# A nanobody against a DUF2218 protein from Maritalea

The surface in question belongs to a DUF2218 domain-containing protein from Maritalea. It consists of several β-strands and the C-terminal tail that follows them, with leucine and phenylalanine side chains set among polar and charged ones. The binder covering it is a nanobody of 117 residues.

Target sequence: MKRSTAIFKTEKGERYLGQLVKHFAHKIDAAYEGDKGYIKFEFGTVNLNADHQGLNMLIDALDQEALDRTKKVTENHLVRFAFREELESLDWEDFSFNA

Starting nanobody: EVQLVESGGGLVQPGGSLRLSCAASGGRIGSRVIGWFRQAPGKEREFVAAIFVIFGEPAYADSVKGRFTISADNSKNTAYLQMNSLKPEDTAVYYCAKYRGGNRYDWGQGTLVTVSS

Backbone model:
């Protein structure tokens, strides 16, 4: 199991959370309520949490290829949605707990 | 600089329970990831559990799933590891660790857990 986290610092975290989930919800298992949500891609899951700092994201994936794919899909969509804030990329931090 | 102090280790019979604590001072326990690792004599340090604090999402090594529970209490600046159904194979020094970024951690001094009849 591979995990990665990122935050998009913004005052509009909850808005982007809703926009991101709504974009995928008619195709795949994705839902949100208030400041929390998820998107379950075939290759990985994104957990979403909006707070006063912005939109926090946590990815769960089975292997590195799936992790990178989930990062790319999530990031690319968020970059398009947040074009007015000039978001170009996210700083993903990977966690492998196999010491 | 954050200092981590583990406590709650000791001698326990197989099947028993212990709760480990990790108290932070000189800073916050963390807003991202805090975890527990362990090292048995003559072995490499291994991952036990971590919690992604904002999400409240735990991660566990396969060997402890269903028996161990990680949690954090920000009001007490403390993380916990509840260890149930302990086995002799769980015998180790347990270390609390706070993630610092770039796969680096701040480590505590460790607390010894011995599971023996």
């Amino acid at each position: 199991m591979k995990r990665s986290t990122a935050i998009f610092k913004t005052e509009k975290g909850e808005r982007y959370l809703g926009q991101l989930v709504k974009h995928f919800a008619h195709k795949i298992d994705a839902a949100y309520e208030g400041d929390k949500g998820y998107i379950k891609f075939e290759f990985g899951t994104v957990n979403l949490n909006a707070d006063h700092q912005g939109l926090n994201m946590l990815i769960d994936a089975l292997d590195q290829e799936a992790l990178d794919r989930t990062k790319k899909v999530t990031e690319n969509h968020l970059v398009r949605f947040a074009f007015r804030e000039e978001l170009e990329s996210l700083d993903w931090e990977d966690f492998s707990f196999n010491a | 600089e954050v200092q981590l102090v583990e406590s709650g280790g000791g001698l326990v019979q197989p099947g028993g329970s212990l709760r480990l604590s990790c108290a932070a001072s000189g800073g916050r326990i963390g807003s991202r990831v805090i975890g527990w690792f362990r090292q048995a004599p003559g072995k490499e340090r291994e991952f036990v559990a971590a919690i992604f604090v904002i999400f409240g999402e735990p991660a566990y090594a396969d060997s402890v799933k269903g028996r161990f529970t990680i949690s954090a209490d920000n009001s007490k600046n403390t993380a916990y590891l509840q260890m149930n159904s302990l086995k002799p194979e769980d015998t180790a020094v347990y270390y609390c660790a706070k993630y610092r970024g770039g796969n680096r951690y701040d480590w505590g001094q460790g607390t010894l857990v011995t599971v023996s009849s």

Residues are numbered sequentially along each chain, not by an antibody convention. At the outset, the nanobody's CDR2 lies across the strands around the target's R3, T5 and L58, while CDR1, CDR3 and the framework help cover the target's E93, F95 and F97.

All structures and binding outcomes here are computed, not measured. Every mutation is in the nanobody and is made on the working design, the best one found up to that point.

## I54L

I54, in CDR2, rests against the target's N49 and N56. Replacing it with leucine is expected to raise affinity for the target.

L54 touches the same asparagines, so the contacts alone do not explain the gain. Moving the branch one carbon away from the backbone may give an easier fit. I54L enters the working design.

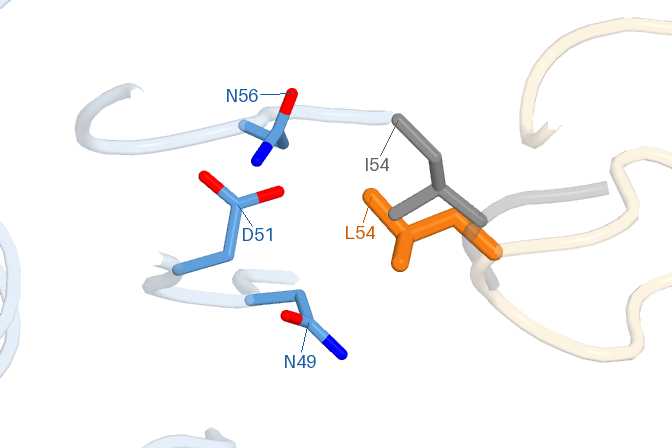
I54L beside the target's N49, D51 and N56, with the old side chain gray, the new one orange and target residues blue. Throughout, dashed lines are the polar contacts of just the one model drawn; some don't hold up in repeat predictions, and the text doesn't count them.

## F55Y

F55, also in CDR2, lies across the target's N47, L48, N49, N56, M57 and L58. The change to tyrosine seems to hurt predicted binding badly.

No reliable pose emerges. The ring probably sits so snugly against the strands that an added hydroxyl finds neither room nor a hydrogen-bond partner. F55 stays.

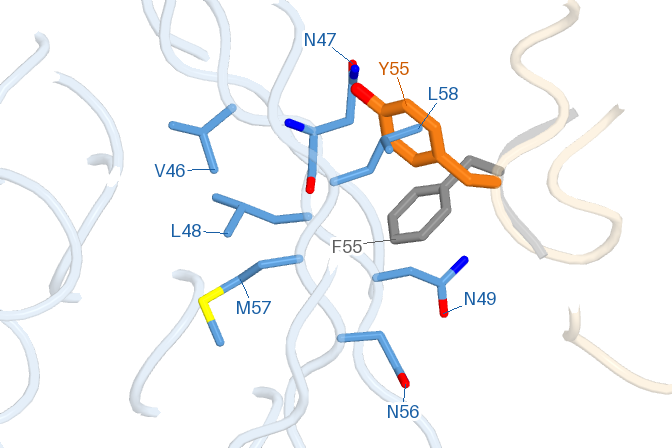
F55Y laid onto the earlier design's pose, with the target's N47 to N49 and N56 to L58.

## Y105D

Y105, in CDR3, only grazes the target's F97. The Y105D variant is predicted to bind less avidly than the working design.

The aspartate makes no lasting contact, and the pose shifts. The nanobody's Y99 moves from the target's E93 toward S96 and F97, and its R32 loses a salt bridge with E93. The tyrosine at 105, which may help position CDR3, is retained.

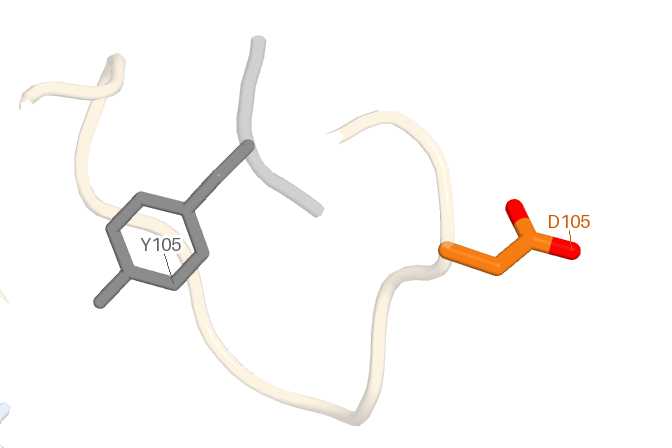
Y105D, with the old binder laid onto the new pose and no target residue close enough to draw.

## E57V

E57, in CDR2, leans on the target's L58. Carrying valine here, the modelled complex appears more stable than the working design.

V57 keeps that contact, although the backbone of neighboring P58 loses a hydrogen bond to the target's R3. A carboxylate is costly to strip of water, so a small hydrocarbon is plausibly the better partner for leucine. E57V is carried forward.

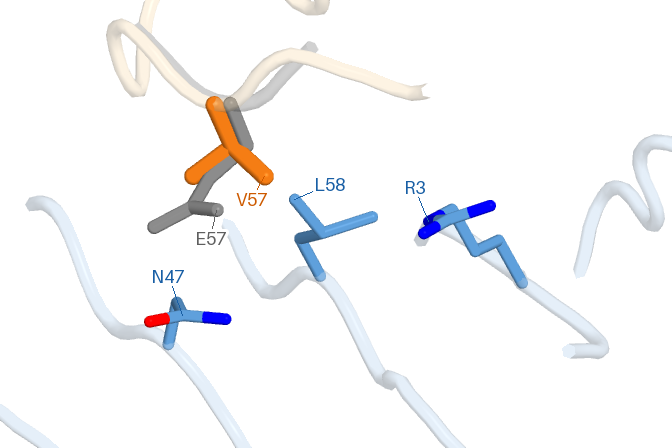
E57V with the target's R3, N47 and L58.

## S31R

S31, in CDR1, has no consistent contact with the target. S31R is expected to leave affinity about where it was.

The arginine forms a salt bridge with the target's D51, while the nanobody's W107 loses touch with the target's A99. Exposed ion pairs often gain little, because water already serves both charges well. The working design is unchanged.

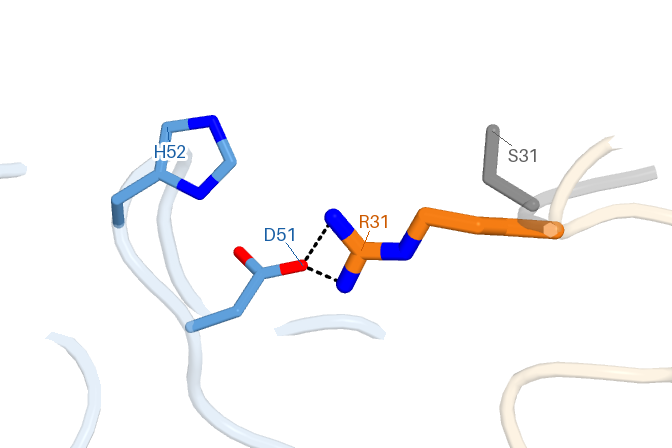
S31R with the target's D51 and H52.

## F52Y

F52, in CDR2, reaches the target's R3, T5 and L58 on the strands as well as F95 and F97 toward the C-terminus. The F52Y change seems to do serious harm to predicted binding.

Tyrosine keeps the other contacts but loses F97, and a new hydrogen bond from the nanobody's Y105 to the target's S96 backbone does not compensate. The hydroxyl probably intrudes on a tight, nonpolar cluster. F52 is kept.

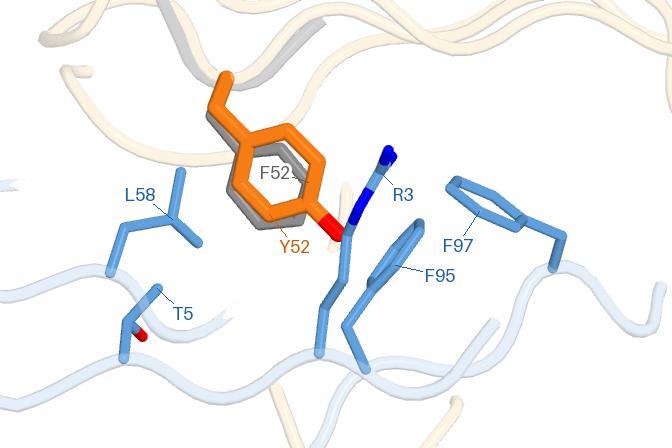
F52Y among the target's R3, T5, L58, F95 and F97.

## F52N and G101N

Asparagine replaces both F52, between the target's L58 and its phenylalanines, and G101 in CDR3, which brushes the target's E93. This variant is predicted to bind far less avidly than the working design.

It finds no dependable pose. Losing the ring and stiffening the loop are both possible causes, and this design cannot separate them. Neither mutation is adopted.

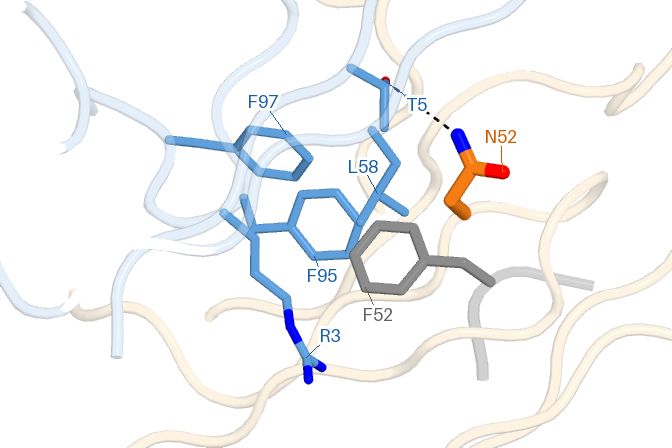
F52N with the target's R3, T5, L58, F95 and F97.

## R100Y

R100 lies in CDR3 without a persistent target contact. With tyrosine in its place, the modelled complex appears as stable as the working design.

Y100 does not engage the target either, which probably explains why exchanging a charge for a ring matters so little. R100 remains.

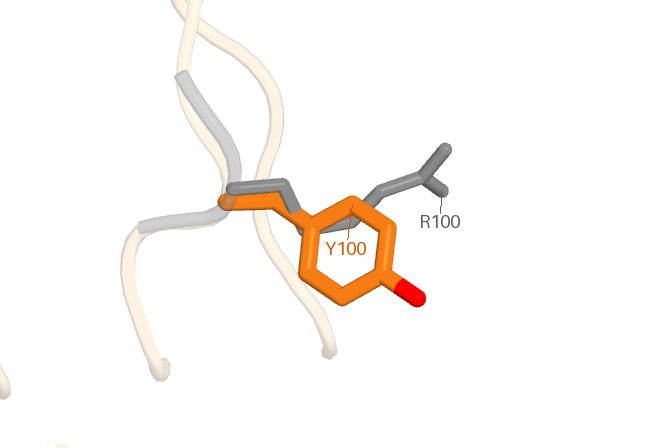
R100Y, with no target residue near enough to draw.

## F52Q and A59N

Glutamine replaces F52, the ring spanning the strands and the target's F95 and F97. Asparagine replaces A59, a CDR2 residue touching the target's R3. Together they are expected to lower affinity sharply.

The pose shifts. Q52 hydrogen-bonds to the target's T5 but no longer reaches R3, L58 or F97, and N59 bonds to the backbone of the target's F95. Framework residues F37 and R45 release the target's A99. The new hydrogen bonds apparently cannot replace the lost packing, though neither mutation can be blamed alone. Both are dropped.

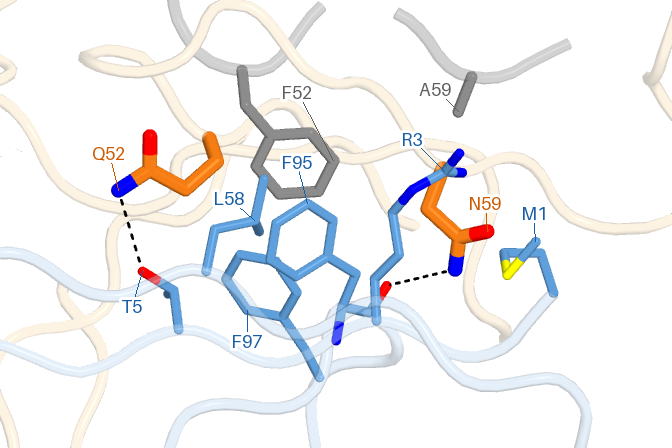
F52Q and A59N with the target's M1, R3, T5, L58, F95 and F97.

## F52N

Here asparagine alone replaces F52 and its contacts with the target's R3, T5, L58, F95 and F97. The change seems to hurt predicted binding severely.

Again the pose is unresolved, so F52N is enough to produce such a loss without G101N. A short amide is probably too small and too polar for the site. It is discarded.

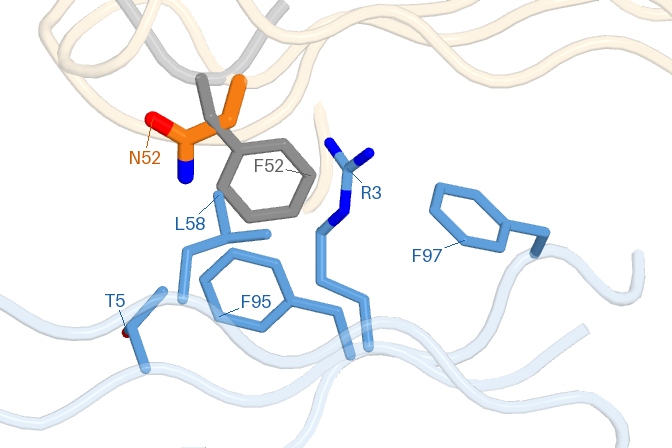
F52N alongside the target's R3, T5, L58, F95 and F97.

## L54F and G101K

L54, against the target's N49 and N56, becomes phenylalanine, and G101, just touching the target's E93, becomes lysine. The variant is predicted to bind much less avidly than the working design.

F54 makes a backbone hydrogen bond to N49 but gives up leucine's side-chain contacts. K101 lies against E93 without forming a salt bridge. Either the bulky ring or the loss of glycine could be responsible, and neither mutation is kept.

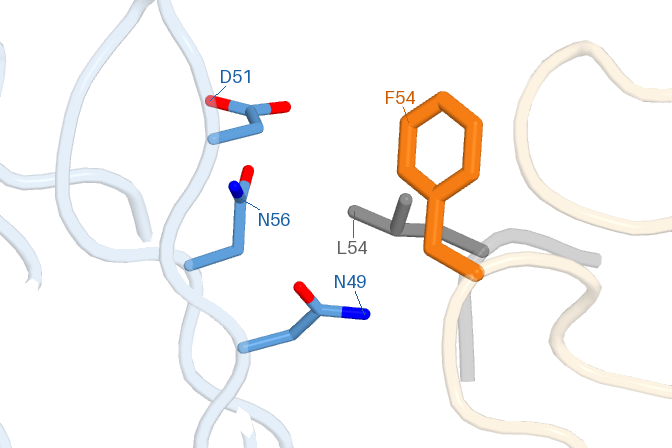
L54F with the target's N49, D51 and N56.

## F52M

Methionine takes the place of F52, next to the target's L58, F95 and F97. The modelled complex appears far less stable than the working design.

No convincing pose is found. Methionine is nonpolar but flexible, so the site seems to need a flat, rigid ring as well as hydrophobicity. The working design keeps F52.

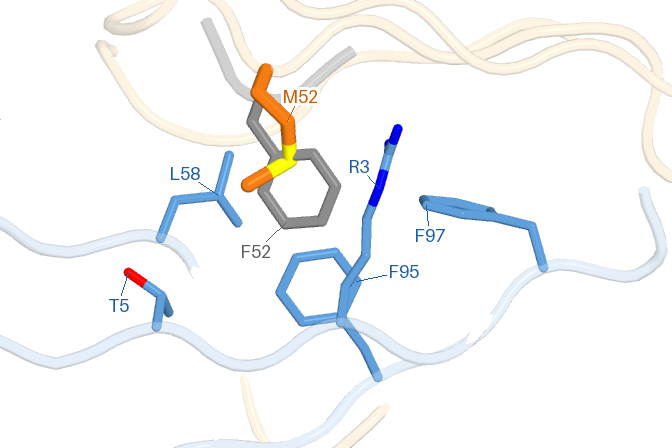
F52M with the target's R3, T5, L58, F95 and F97.

## F52T

F52, which bridges the target's R3, T5 and L58 to F95 and F97, becomes threonine. This is expected to lower affinity greatly.

T52 hydrogen-bonds to R3 and touches L58, but reaches neither phenylalanine. The nanobody's V57 also loses L58, and its R45 loses the target's A99. A small side chain presumably leaves the cluster unfilled. F52T is set aside.

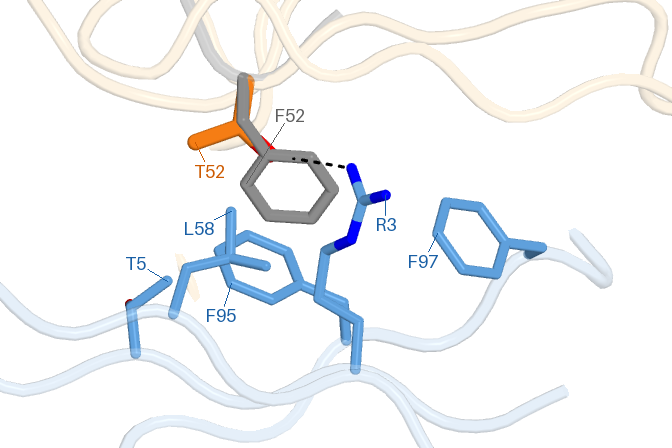
F52T with the target's R3, T5, L58, F95 and F97.

## Y99I

The nanobody's Y99, in CDR3, hydrogen-bonds to the target's E93 and rests against both E93 and F95. The Y99I change seems to help predicted binding.

Isoleucine touches F95 and F97, and the loop's contacts rearrange. The nanobody's G102 trades a bond to E93 for a backbone-to-backbone bond with the target's D94, and its R104 forms a salt bridge with E93. In CDR2, L54 gains a backbone bond to the target's N49. The compact side chain may fit the phenylalanines better while letting CDR3 settle along the target chain. Y99I joins the working design.

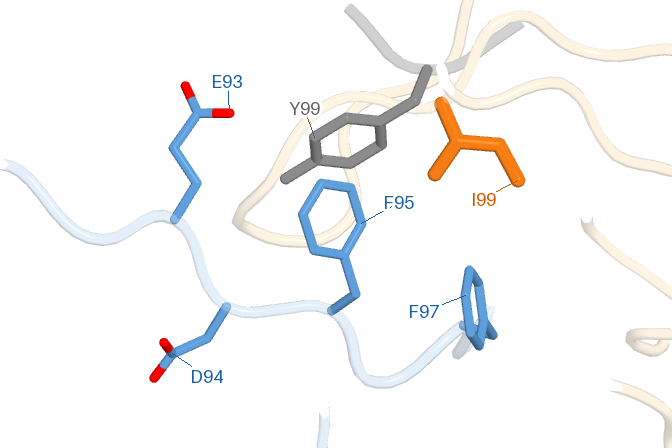
Y99I with the target's E93, D94, F95 and F97.

## V33M and V57T

V33, in CDR1 against the target's F95, becomes methionine, and V57, against the target's L58, becomes threonine. This variant is predicted to bind far less avidly than the working design.

M33 extends to the target's R3 and F97, while T57 keeps L58 and adds a backbone hydrogen bond to R3. However, the nanobody's F37 and I99 both lose F97, and its L54 loses the bond to N49. Methionine may crowd its neighbors, or threonine may be too polar beside leucine; the effects cannot be separated. Both valines stay.

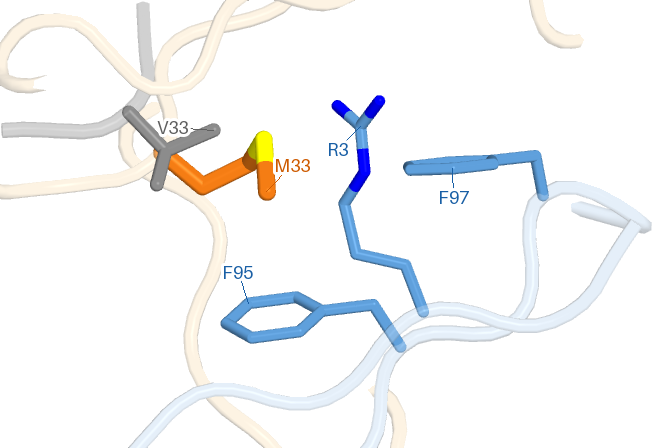
V33M with the target's R3, F95 and F97.

## S31R and N103D

S31, still without a stable target contact, becomes arginine. N103 in CDR3, which hydrogen-bonds to the target's S96 and the backbone of N98, becomes aspartate. Carrying both, the modelled complex appears more stable than the working design.

R31 forms a salt bridge with the target's D51 and hydrogen-bonds to Q53 and N56. D103 bonds to the backbone of the target's S96, F97 and N98, while the nanobody's R104 loses its salt bridge with E93. A carboxylate is well suited to a run of backbone NH groups, which may explain the gain. Yet N103D is never tried alone, and the earlier neutral S31R was on a different background, so the credit belongs to the pair. Both are adopted.

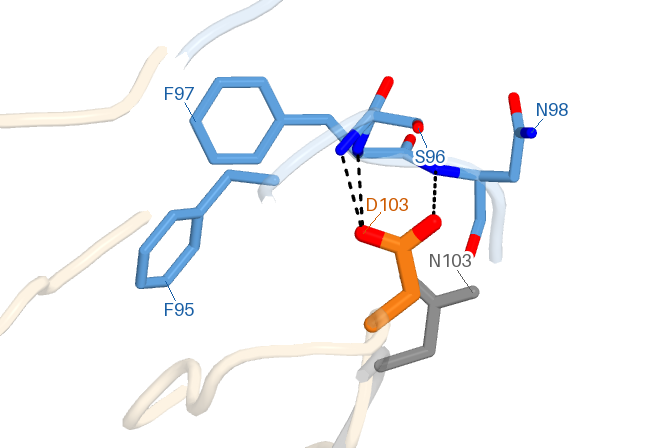
N103D with the target's F95, S96, F97 and N98.

## The resulting nanobody

The best design carries S31R, I54L, E57V, Y99I and N103D. Its interface is modelled with confidence, and its predicted binding is far better than that of the starting nanobody.

Final sequence: EVQLVESGGGLVQPGGSLRLSCAASGGRIGRRVIGWFRQAPGKEREFVAAIFVLFGVPAYADSVKGRFTISADNSKNTAYLQMNSLKPEDTAVYYCAKIRGGDRYDWGQGTLVTVSS

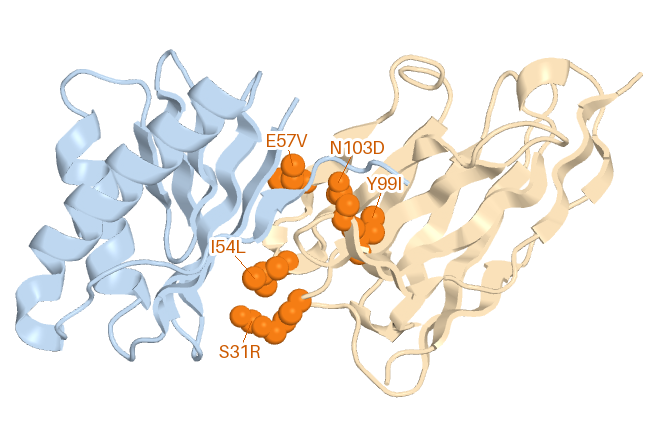
The final complex, with the target pale blue, the nanobody pale orange and the side chains that differ from the start as orange spheres.

## What this target wants from a binder

The predictions favor phenylalanine at nanobody positions 52 and 55. F52 links the target's strands to F95 and F97, and F55 covers the strands from N47 to N49 and N56 to L58. Even an added hydroxyl is poorly tolerated at either position, and smaller or more flexible residues also fare badly at 52.

Around these rings, the models prefer aliphatic side chains: leucine at 54 against the target's N49 and N56, valine at 57 against L58, and isoleucine at 99 against F95 and F97. The nanobody's V33, F37, F47 and A50 complete the cover over the target's phenylalanines.

Polar groups are favored at the edges, where the nanobody's G102 and D103 bond to the target's backbone and its R31 meets D51, Q53 and N56. Tyrosine is preferred to aspartate at 105, while position 100 accepts arginine or tyrosine.

The predictions argue against trading central packing for hydrogen bonds, and give little reason to expect much from a lone exposed salt bridge. They also suggest caution with bulkier residues at 33, 54 and 101, although those appear only in paired mutations.